The target was the tRNA-splicing endonuclease subunit Sen15 domain-containing protein from Kazachstania.

Target sequence: MSVDRDSIEWLVQTNLLHFQKWKNVEVQDRSLSWKDRKIKLLKGSPPQSSSEDNLDENGTIEEYILPVSLSQYNEQYLTLECLDEVYKQLCDPFTERLLLAIVNDDGTIVFYYIYKGIHGPGKV

Starting minibinder sequence: QKLSRKERFYLKTLYNLLLRFRKQRERKNKSLSKYRIEAVFPDRKMIIPVDIDNAEEAIEAIKKELQ

In silico complex, binder last:
């Protein structure tokens, strides 16, 4: 079992699969050493409004997820430099966004897309 | 209209992220990539992506909502 049941990765994985209805959410083996801790991403497929994603296994969109605990968030662990390294070392080339998941002490998880680059004012 | 506990956590967390990233830009880490942040799963009208380099209006709007 690659995910500890007490880990924030497990909490985010479980929430995405069971509450948010994501598919195939898996903790990735690759890690980044950051401020004496390891960063690991999850990777999975968000639910799409289109039934084509449910019927067409060939076009499944995959997104990276960065889980962060509230204590890590409060320690200012998550910086722009951290995001640069995550994109550089842990994501496929041309990855345009990742899902930031911040886990509160009460188990609440809030999600943000972090978009990288000059994905344009005046464009989608 | 009163913010739920989850909505308040969403906005407060986004507010703090934007402040931190703005402060980091002021320290001139010039090789850093540009970023935009979008809250996901909001029940409210705060769903537009925010350019961290032009976040002042979003920060003020969020602060107003948190009052």
């Amino acid at each position: 079992m690659s995910v500890d049941r007490d880990s924030i990765e497990w909490l985010v994985q479980t929430n995405l699969l069971h509450f948010q209805k994501w598919k195939n959410v898996e903790v990735q083996d690759r890690s980044l050493s950051w401020k004496d801790r390891k960063i690991k991403l999850l990777k999975g497929s968000p639910p799409q409004s289109s039934s084509e994603d449910n019927l067409d296994e060939n076009g499944t969109i995959e997104e990276y997820i960065l889980p962060v605990s509230l204590s890590q968030y409060n320690e200012q662990y998550l910086t722009l430099e951290c995001l640069d390294e995550v994109y550089k070392q842990l994501c496929d080339p041309f990855t345009e966004r990742l899902l930031l998941a911040i886990v509160n002490d009460d188990g609440t998880i809030v999600f943000y897309y972090i978009y990288k680059g000059i994905h344009g004012p005046g464009k989608v | 209209q009163k913010l739920s506990r989850k909505e308040r956590f969403y906005l407060k967390t986004l507010y703090n992220l934007l402040l931190r990233f703005r402060k980091q830009r002021e320290r001139k880490n010039k090789s850093l990539s540009k970023y935009r942040i979008e809250a996901v799963f909001p029940d409210r009208k705060m769903i537009i992506p925010v350019d961290i380099d032009n976040a002042e209006e979003a920060i003020e709007a969020i602060k107003k909502e948190l009052q």

All structures and binding outcomes here were predicted by computation rather than measured.

The first variant swapped P to S at position 49, in the binder's second strand, and was predicted to bind better. Neither residue held a steady contact with the target, and binder V40 lost its backbone hydrogen bond to target F111 and its packing against F111 and Y112, so the contacts did not explain the gain. Serine, which has the backbone NH that proline lacks, may simply have suited the strand better. This variant became the working design.

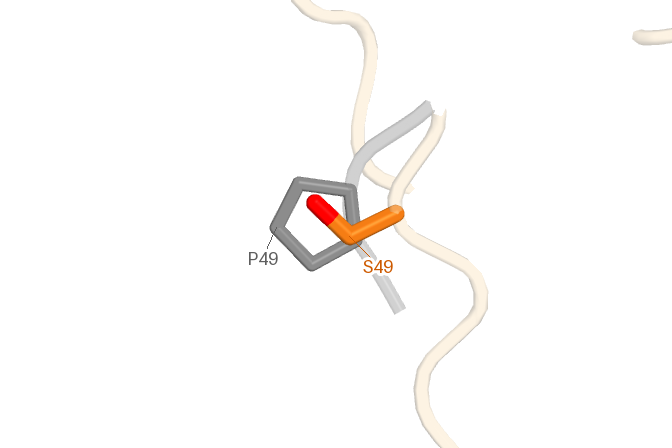
P to S at binder position 49, with the old side chain gray and the new one orange; target residues, blue in close-ups, are too distant to appear here. Here and below, any dashes link polar atoms that lie close in one sampled model; only those that persist from model to model count as bonds in the text.

Swapping L to V at position 32, K to S at position 34 and I to V at position 37 improved the modelled interface. In the binder's loop, V32 still rested against target L80 and E81, while S34 kept the backbone hydrogen bond to target G117 but gave up the lysine's contact with I118. On the first strand, V37 still met target Y112 and I114. Elsewhere, binder I52 gained contact with target L80, and binder S33 left target K116. Smaller side chains apparently sufficed, though no single swap could be credited. All three were carried forward.

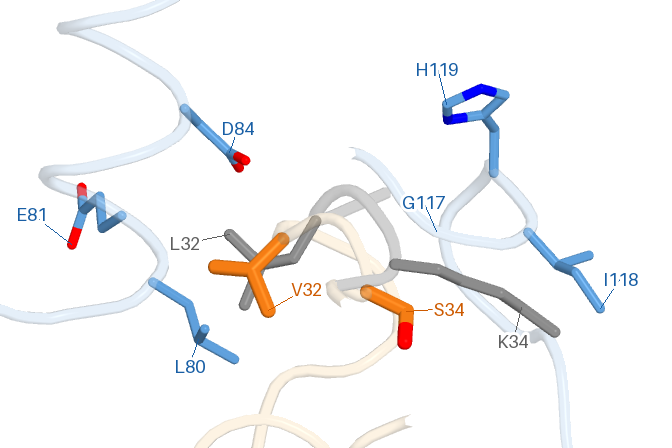
L to V at position 32 and K to S at position 34, with target L80, E81, G117 and I118.

With L to Q at position 17, R to Y at position 25 and I to K at position 52, predicted binding was greatly reduced. In the working design, L17 on the first helix lay against target Y73, R25 hydrogen-bonded to the backbone of target G120 and K123, and the loop residue I52 touched target L80. The variant could not be placed on the target with confidence, leaving no new contacts to inspect. Making two hydrophobic contact residues polar was a plausible cause. The swaps were dropped.

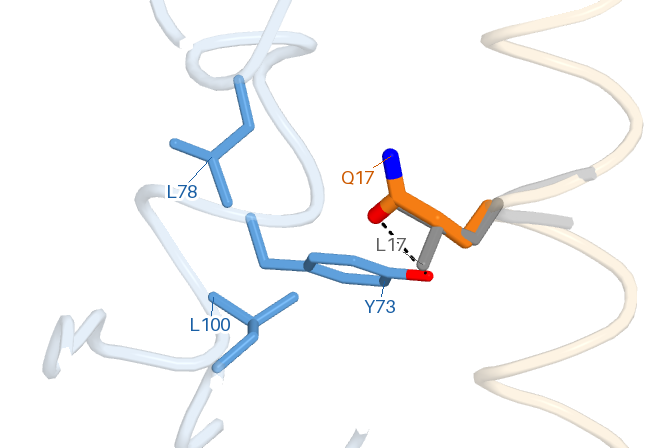
L to Q at position 17, with target Y73, L78 and L100.

A variant with Q to V at position 24, R to M at position 25 and D to N at position 51 was far inferior by the score and was discarded. Binder Q24 had packed against target T79 and L80 and hydrogen-bonded to the L80 backbone; valine kept only the L80 packing. M25 also leaned on target L80, replacing the arginine's bonds to G120 and K123. Position 51 had no steady partner either way. Trading helix hydrogen bonds for nonpolar contact may have been the problem.

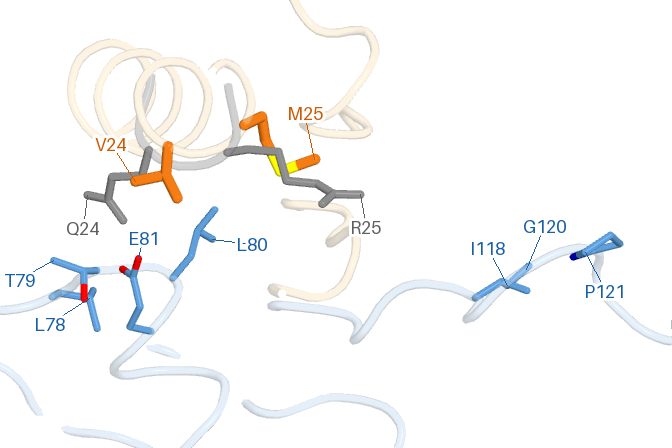
Q to V at position 24 and R to M at position 25, with target T79, L80 and G120.

Next came K to E at position 30, S to M at position 31 and V to F at position 37, and the modelled interface deteriorated. At the end of the helix, E30 settled against target P121, which the lysine had only grazed, while M31 remained peripheral. F37 kept the valine's contact with target I114 but lost Y112, perhaps because the ring fitted poorly there. The working design stayed as it was.

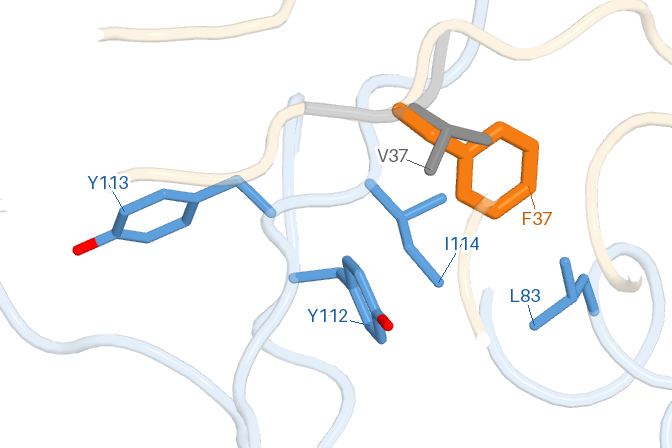
V to F at position 37, with target L83, Y112 and I114.

A single swap, Q to E at position 24, left predicted binding essentially unchanged. Glutamate preserved the packing against target T79 and L80 and the hydrogen bond to the L80 backbone, and added one to the backbone of E81. It also brought a negative charge close to that acidic target residue, so the new bond and the repulsion may have cancelled. Q24 was retained.

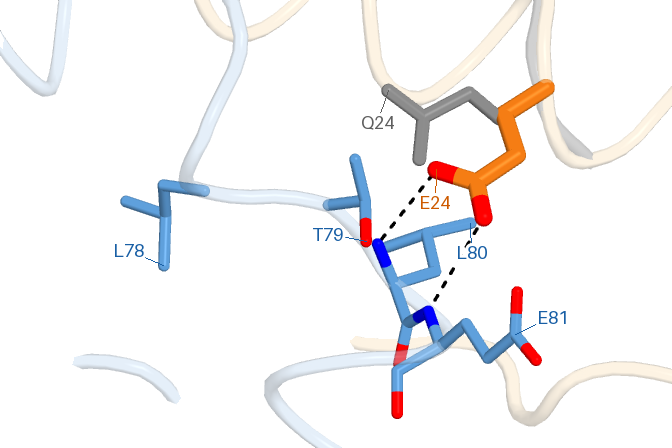
Q to E at position 24, with target T79, L80 and E81.

With D to Q at position 53, the binder was predicted to bind more weakly. This loop aspartate had only brushed target K123, and glutamine found no lasting contact. Binder K6 also lost touch with target T108, as did binder F9 with target L70. A weak attraction between opposite charges might have mattered, but the evidence was thin. D53 stayed.

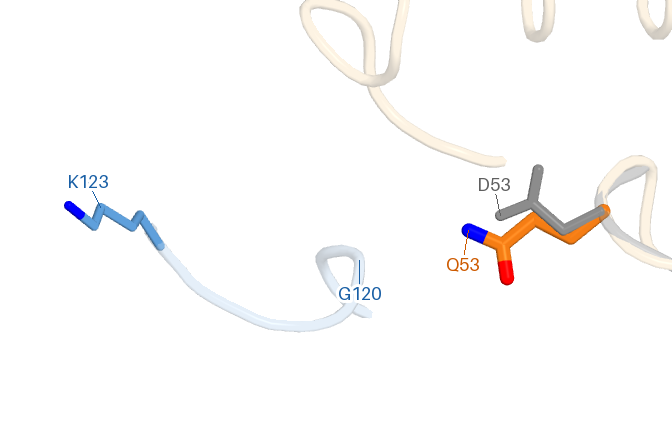
D to Q at position 53, with target G120 and K123.

Combining R to S at position 36, D to T at position 51 and D to L at position 53 sharply reduced predicted binding. On the first strand, S36 kept the backbone pairing with target Y115 but lost the arginine's packing against it, instead hydrogen-bonding to the backbone of target G117 and H119. T51 reached target I118, which L53 only skimmed. The loss of the long side chain at 36, the charge at 53, or both may have outweighed these additions. None was kept.

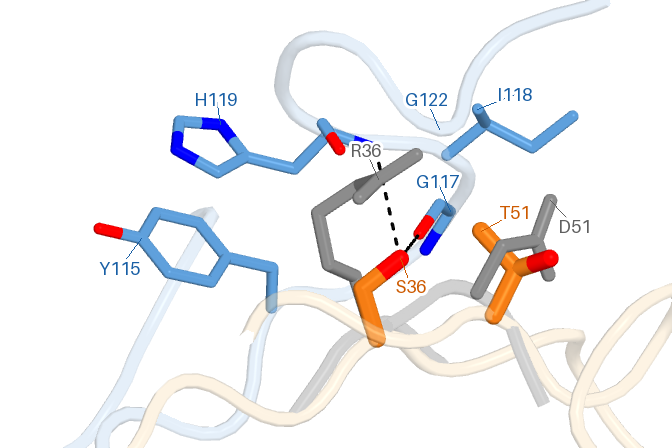
R to S at position 36 and D to T at position 51, with target Y115, G117, I118 and H119.

The variant with F to Y at position 9, R to G at position 20 and E to D at position 38 came out about level by the score. Y9 gained a hydrogen bond to target N104 and contact with T108 but left L70. G20 lost the arginine's packing and hydrogen bond with target Y73, while D38 preserved the backbone pairing with target Y113 and the contact with Y115. Gains and losses may have balanced, and the working design was not replaced.

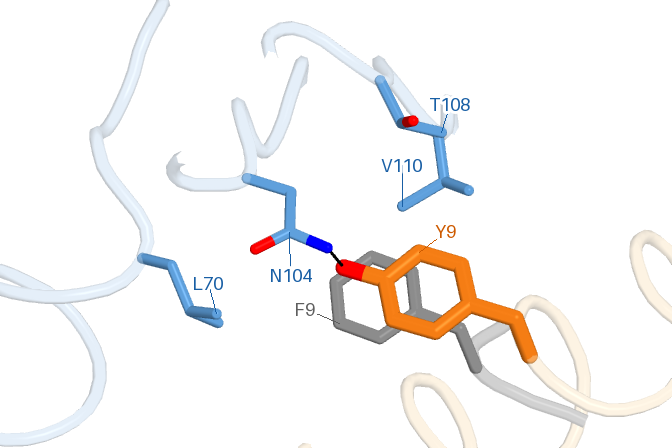
F to Y at position 9, with target L70, N104, T108 and V110.

After a swap of L to I at position 14, the binder was predicted to bind worse. Both residues packed against target Y112 and hydrogen-bonded to it through their own backbone, so the contacts offered no explanation. Isoleucine branches nearer the backbone and generally suits helices less well, which may have counted. L14 was kept.

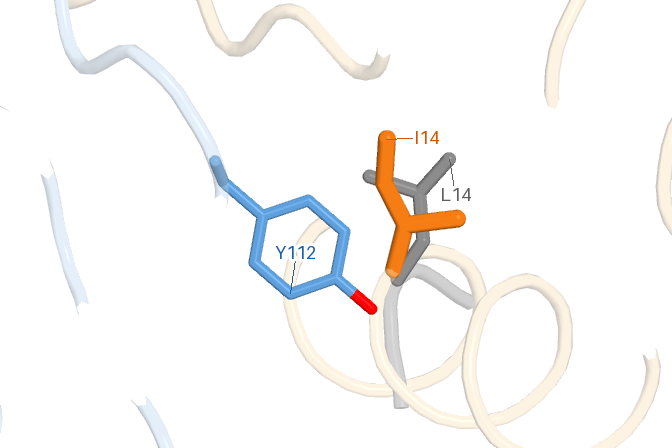
L to I at position 14, with target Y112.

Three helix swaps, K to F at position 6, T to L at position 13 and N to Q at position 16, gave a variant predicted to bind more tightly. F6 covered target V110 as well as T108. L13 kept the threonine's contacts with target Y73 and exchanged Y112 for L70 and I102. Q16 lay against target Y73, which the shorter asparagine had scarcely reached, and binder R25 now rested on target L80. Fuller coverage of a largely hydrophobic surface probably helped, although the swaps were not tested separately. All three entered the working design.

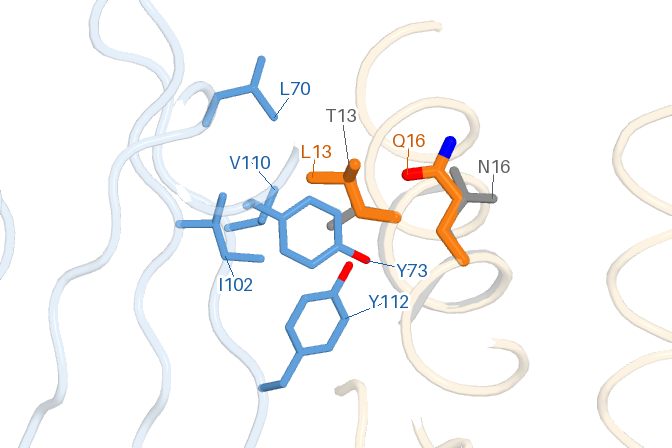
T to L at position 13 and N to Q at position 16, with target L70, Y73, I102 and Y112.

Swapping Y to H at position 35 reduced predicted binding. On the first strand, the tyrosine had nestled among target L80, L83, Y87, I114 and K116, hydrogen-bonding to both the side chain and backbone of D84. Histidine kept most of the packing but lost K116 and bonded to the backbone of target Y115 and G117 instead. Binder R25 and I52 also parted from target L80. Tyrosine's reach to D84 seemed valuable, and Y35 remained.

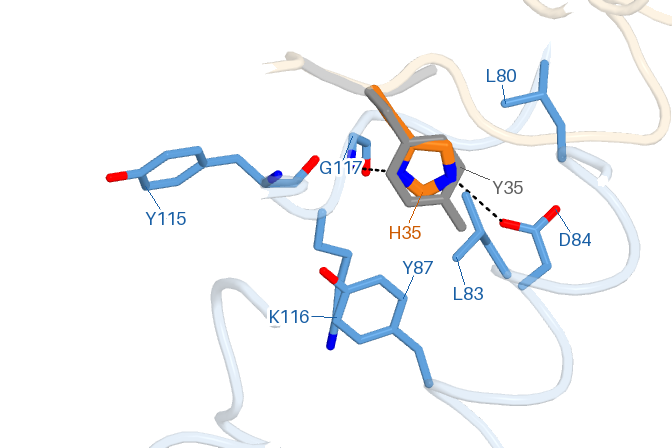
Y to H at position 35, with target L80, L83, D84, Y87, Y115 and G117.

With F to L at position 9, L to K at position 17 and R to M at position 20, the modelled interface deteriorated badly. L9 held target V110 but lost L70 and N104. K17 hydrogen-bonded to the backbone of target Y73 and L78, yet put a charge in a mostly nonpolar spot. M20 lost the arginine's hold on target Y73. Since an earlier variant had tolerated glycine at 20, the other two swaps were the likelier culprits. All three were set aside.

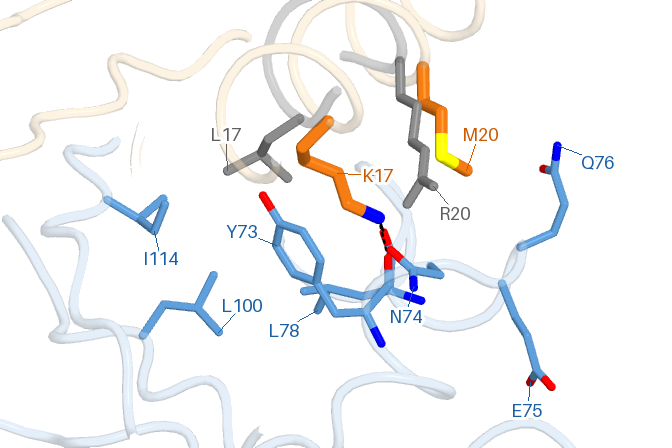
L to K at position 17 and R to M at position 20, with target Y73, Q76, L78 and L100.

A variant carrying R to L at position 20, D to T at position 51 and I to W at position 52 was predicted to bind much worse and was not adopted. The binder shifted on the target, with L20 lying against target T79 and L80 rather than Y73 and Q76. Binder F21 lost target L78 and T79 and picked up I114. W52 lacked the isoleucine's contact with target L80, and T51 had no steady partner. The new hydrophobic side chains may have encouraged a poorer placement.

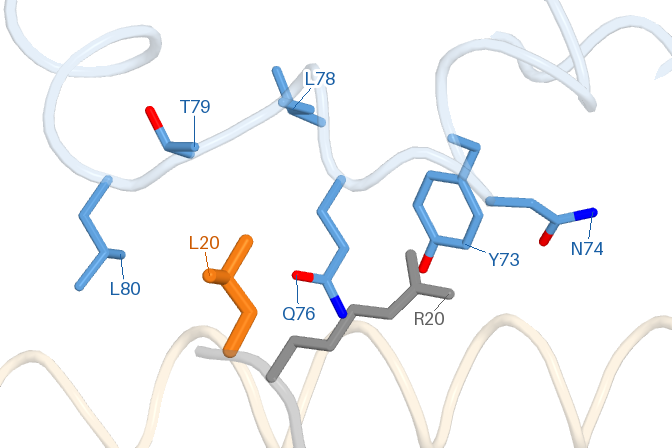
R to L at position 20, with target Y73, Q76, T79 and L80.

Swapping Y to F at position 10, L to K at position 14 and K to R at position 28 made the design far inferior by the score. Y10 had packed along target V110, F111 and Y112 and hydrogen-bonded to the F111 backbone. L14 had covered target Y112, and K28 had formed a salt bridge with target E81. No reliable bound arrangement emerged for the variant. Removing the hydroxyl and placing a charge against Y112 were more plausible causes than the conservative swap at 28. The working design stood.

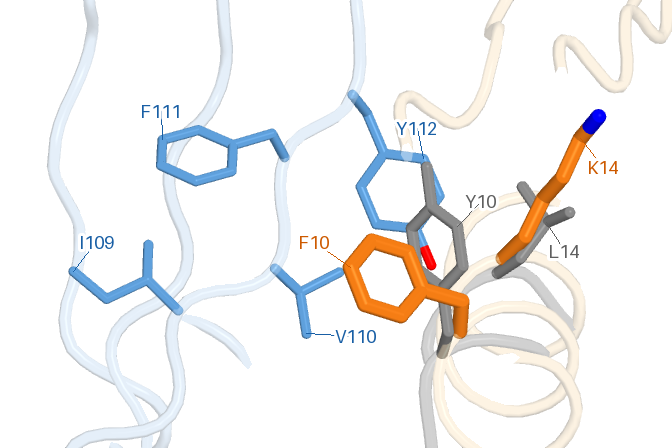
Y to F at position 10 and L to K at position 14, with target V110, F111 and Y112.

With Y to L at position 10, F to Y at position 21 and A to V at position 39, the binder was predicted to bind more weakly. L10 still touched target V110 and Y112 but lost both the packing and the hydrogen bond with F111. Y21 replaced packing against target L78 with a hydrogen bond to its backbone, and V39 met target Y112 as alanine had. Either aromatic position could have accounted for the decline, and the swaps were left out.

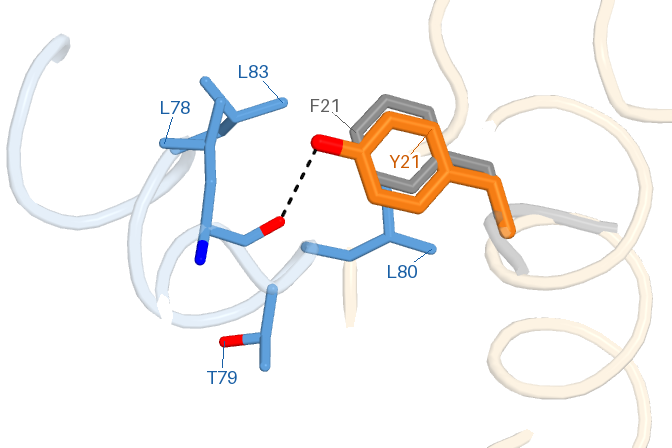
F to Y at position 21, with target L78, T79, L80 and L83.

The best design overall was therefore the working design with F6, L13, Q16, V32, S34, V37 and S49. It was far superior to the start by the score, and its interface was modelled with confidence.

Final sequence: QKLSRFERFYLKLLYQLLLRFRKQRERKNKSVSSYRVEAVFPDRKMIISVDIDNAEEAIEAIKKELQ

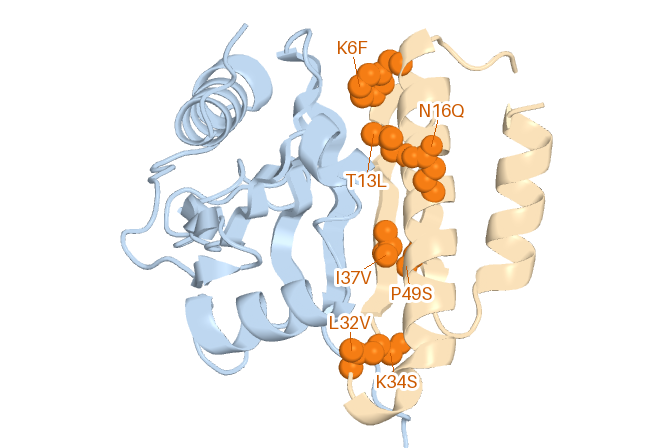
The final complex, with the target pale blue, the binder pale orange and the side chains that differ from the start as orange spheres.

For this target, the predictions favored a binder that laid a hydrophobic helix face beside a strand paired with the target's backbone. On the helix, that meant aromatic residues at 6, 9, 10 and 21 and leucines at 13, 14 and 17, covering target V110, Y112, L70, Y73 and the patch around L80. Polar groups were favored where they had a partner: Y10 with the backbone of target F111, Q or E at 24 with the backbone of target L80, and Y35 with target D84. Along the strand, positions 36 and 38 paired with target Y115 and Y113, with a long side chain apparently preferred at 36, a compact hydrophobic one at 37, and either acid tolerated at 38.

Single swaps argued against isoleucine at 14, histidine at 35, proline at 49 and glutamine in place of D53. Less certainly, because the swaps came in groups, the predictions disfavored charged or polar residues at 14 and 17, losing the ring at 9 or the tyrosine at 10, a nonpolar residue at 24, a bulky ring at 37, and lysine or tryptophan in place of I52.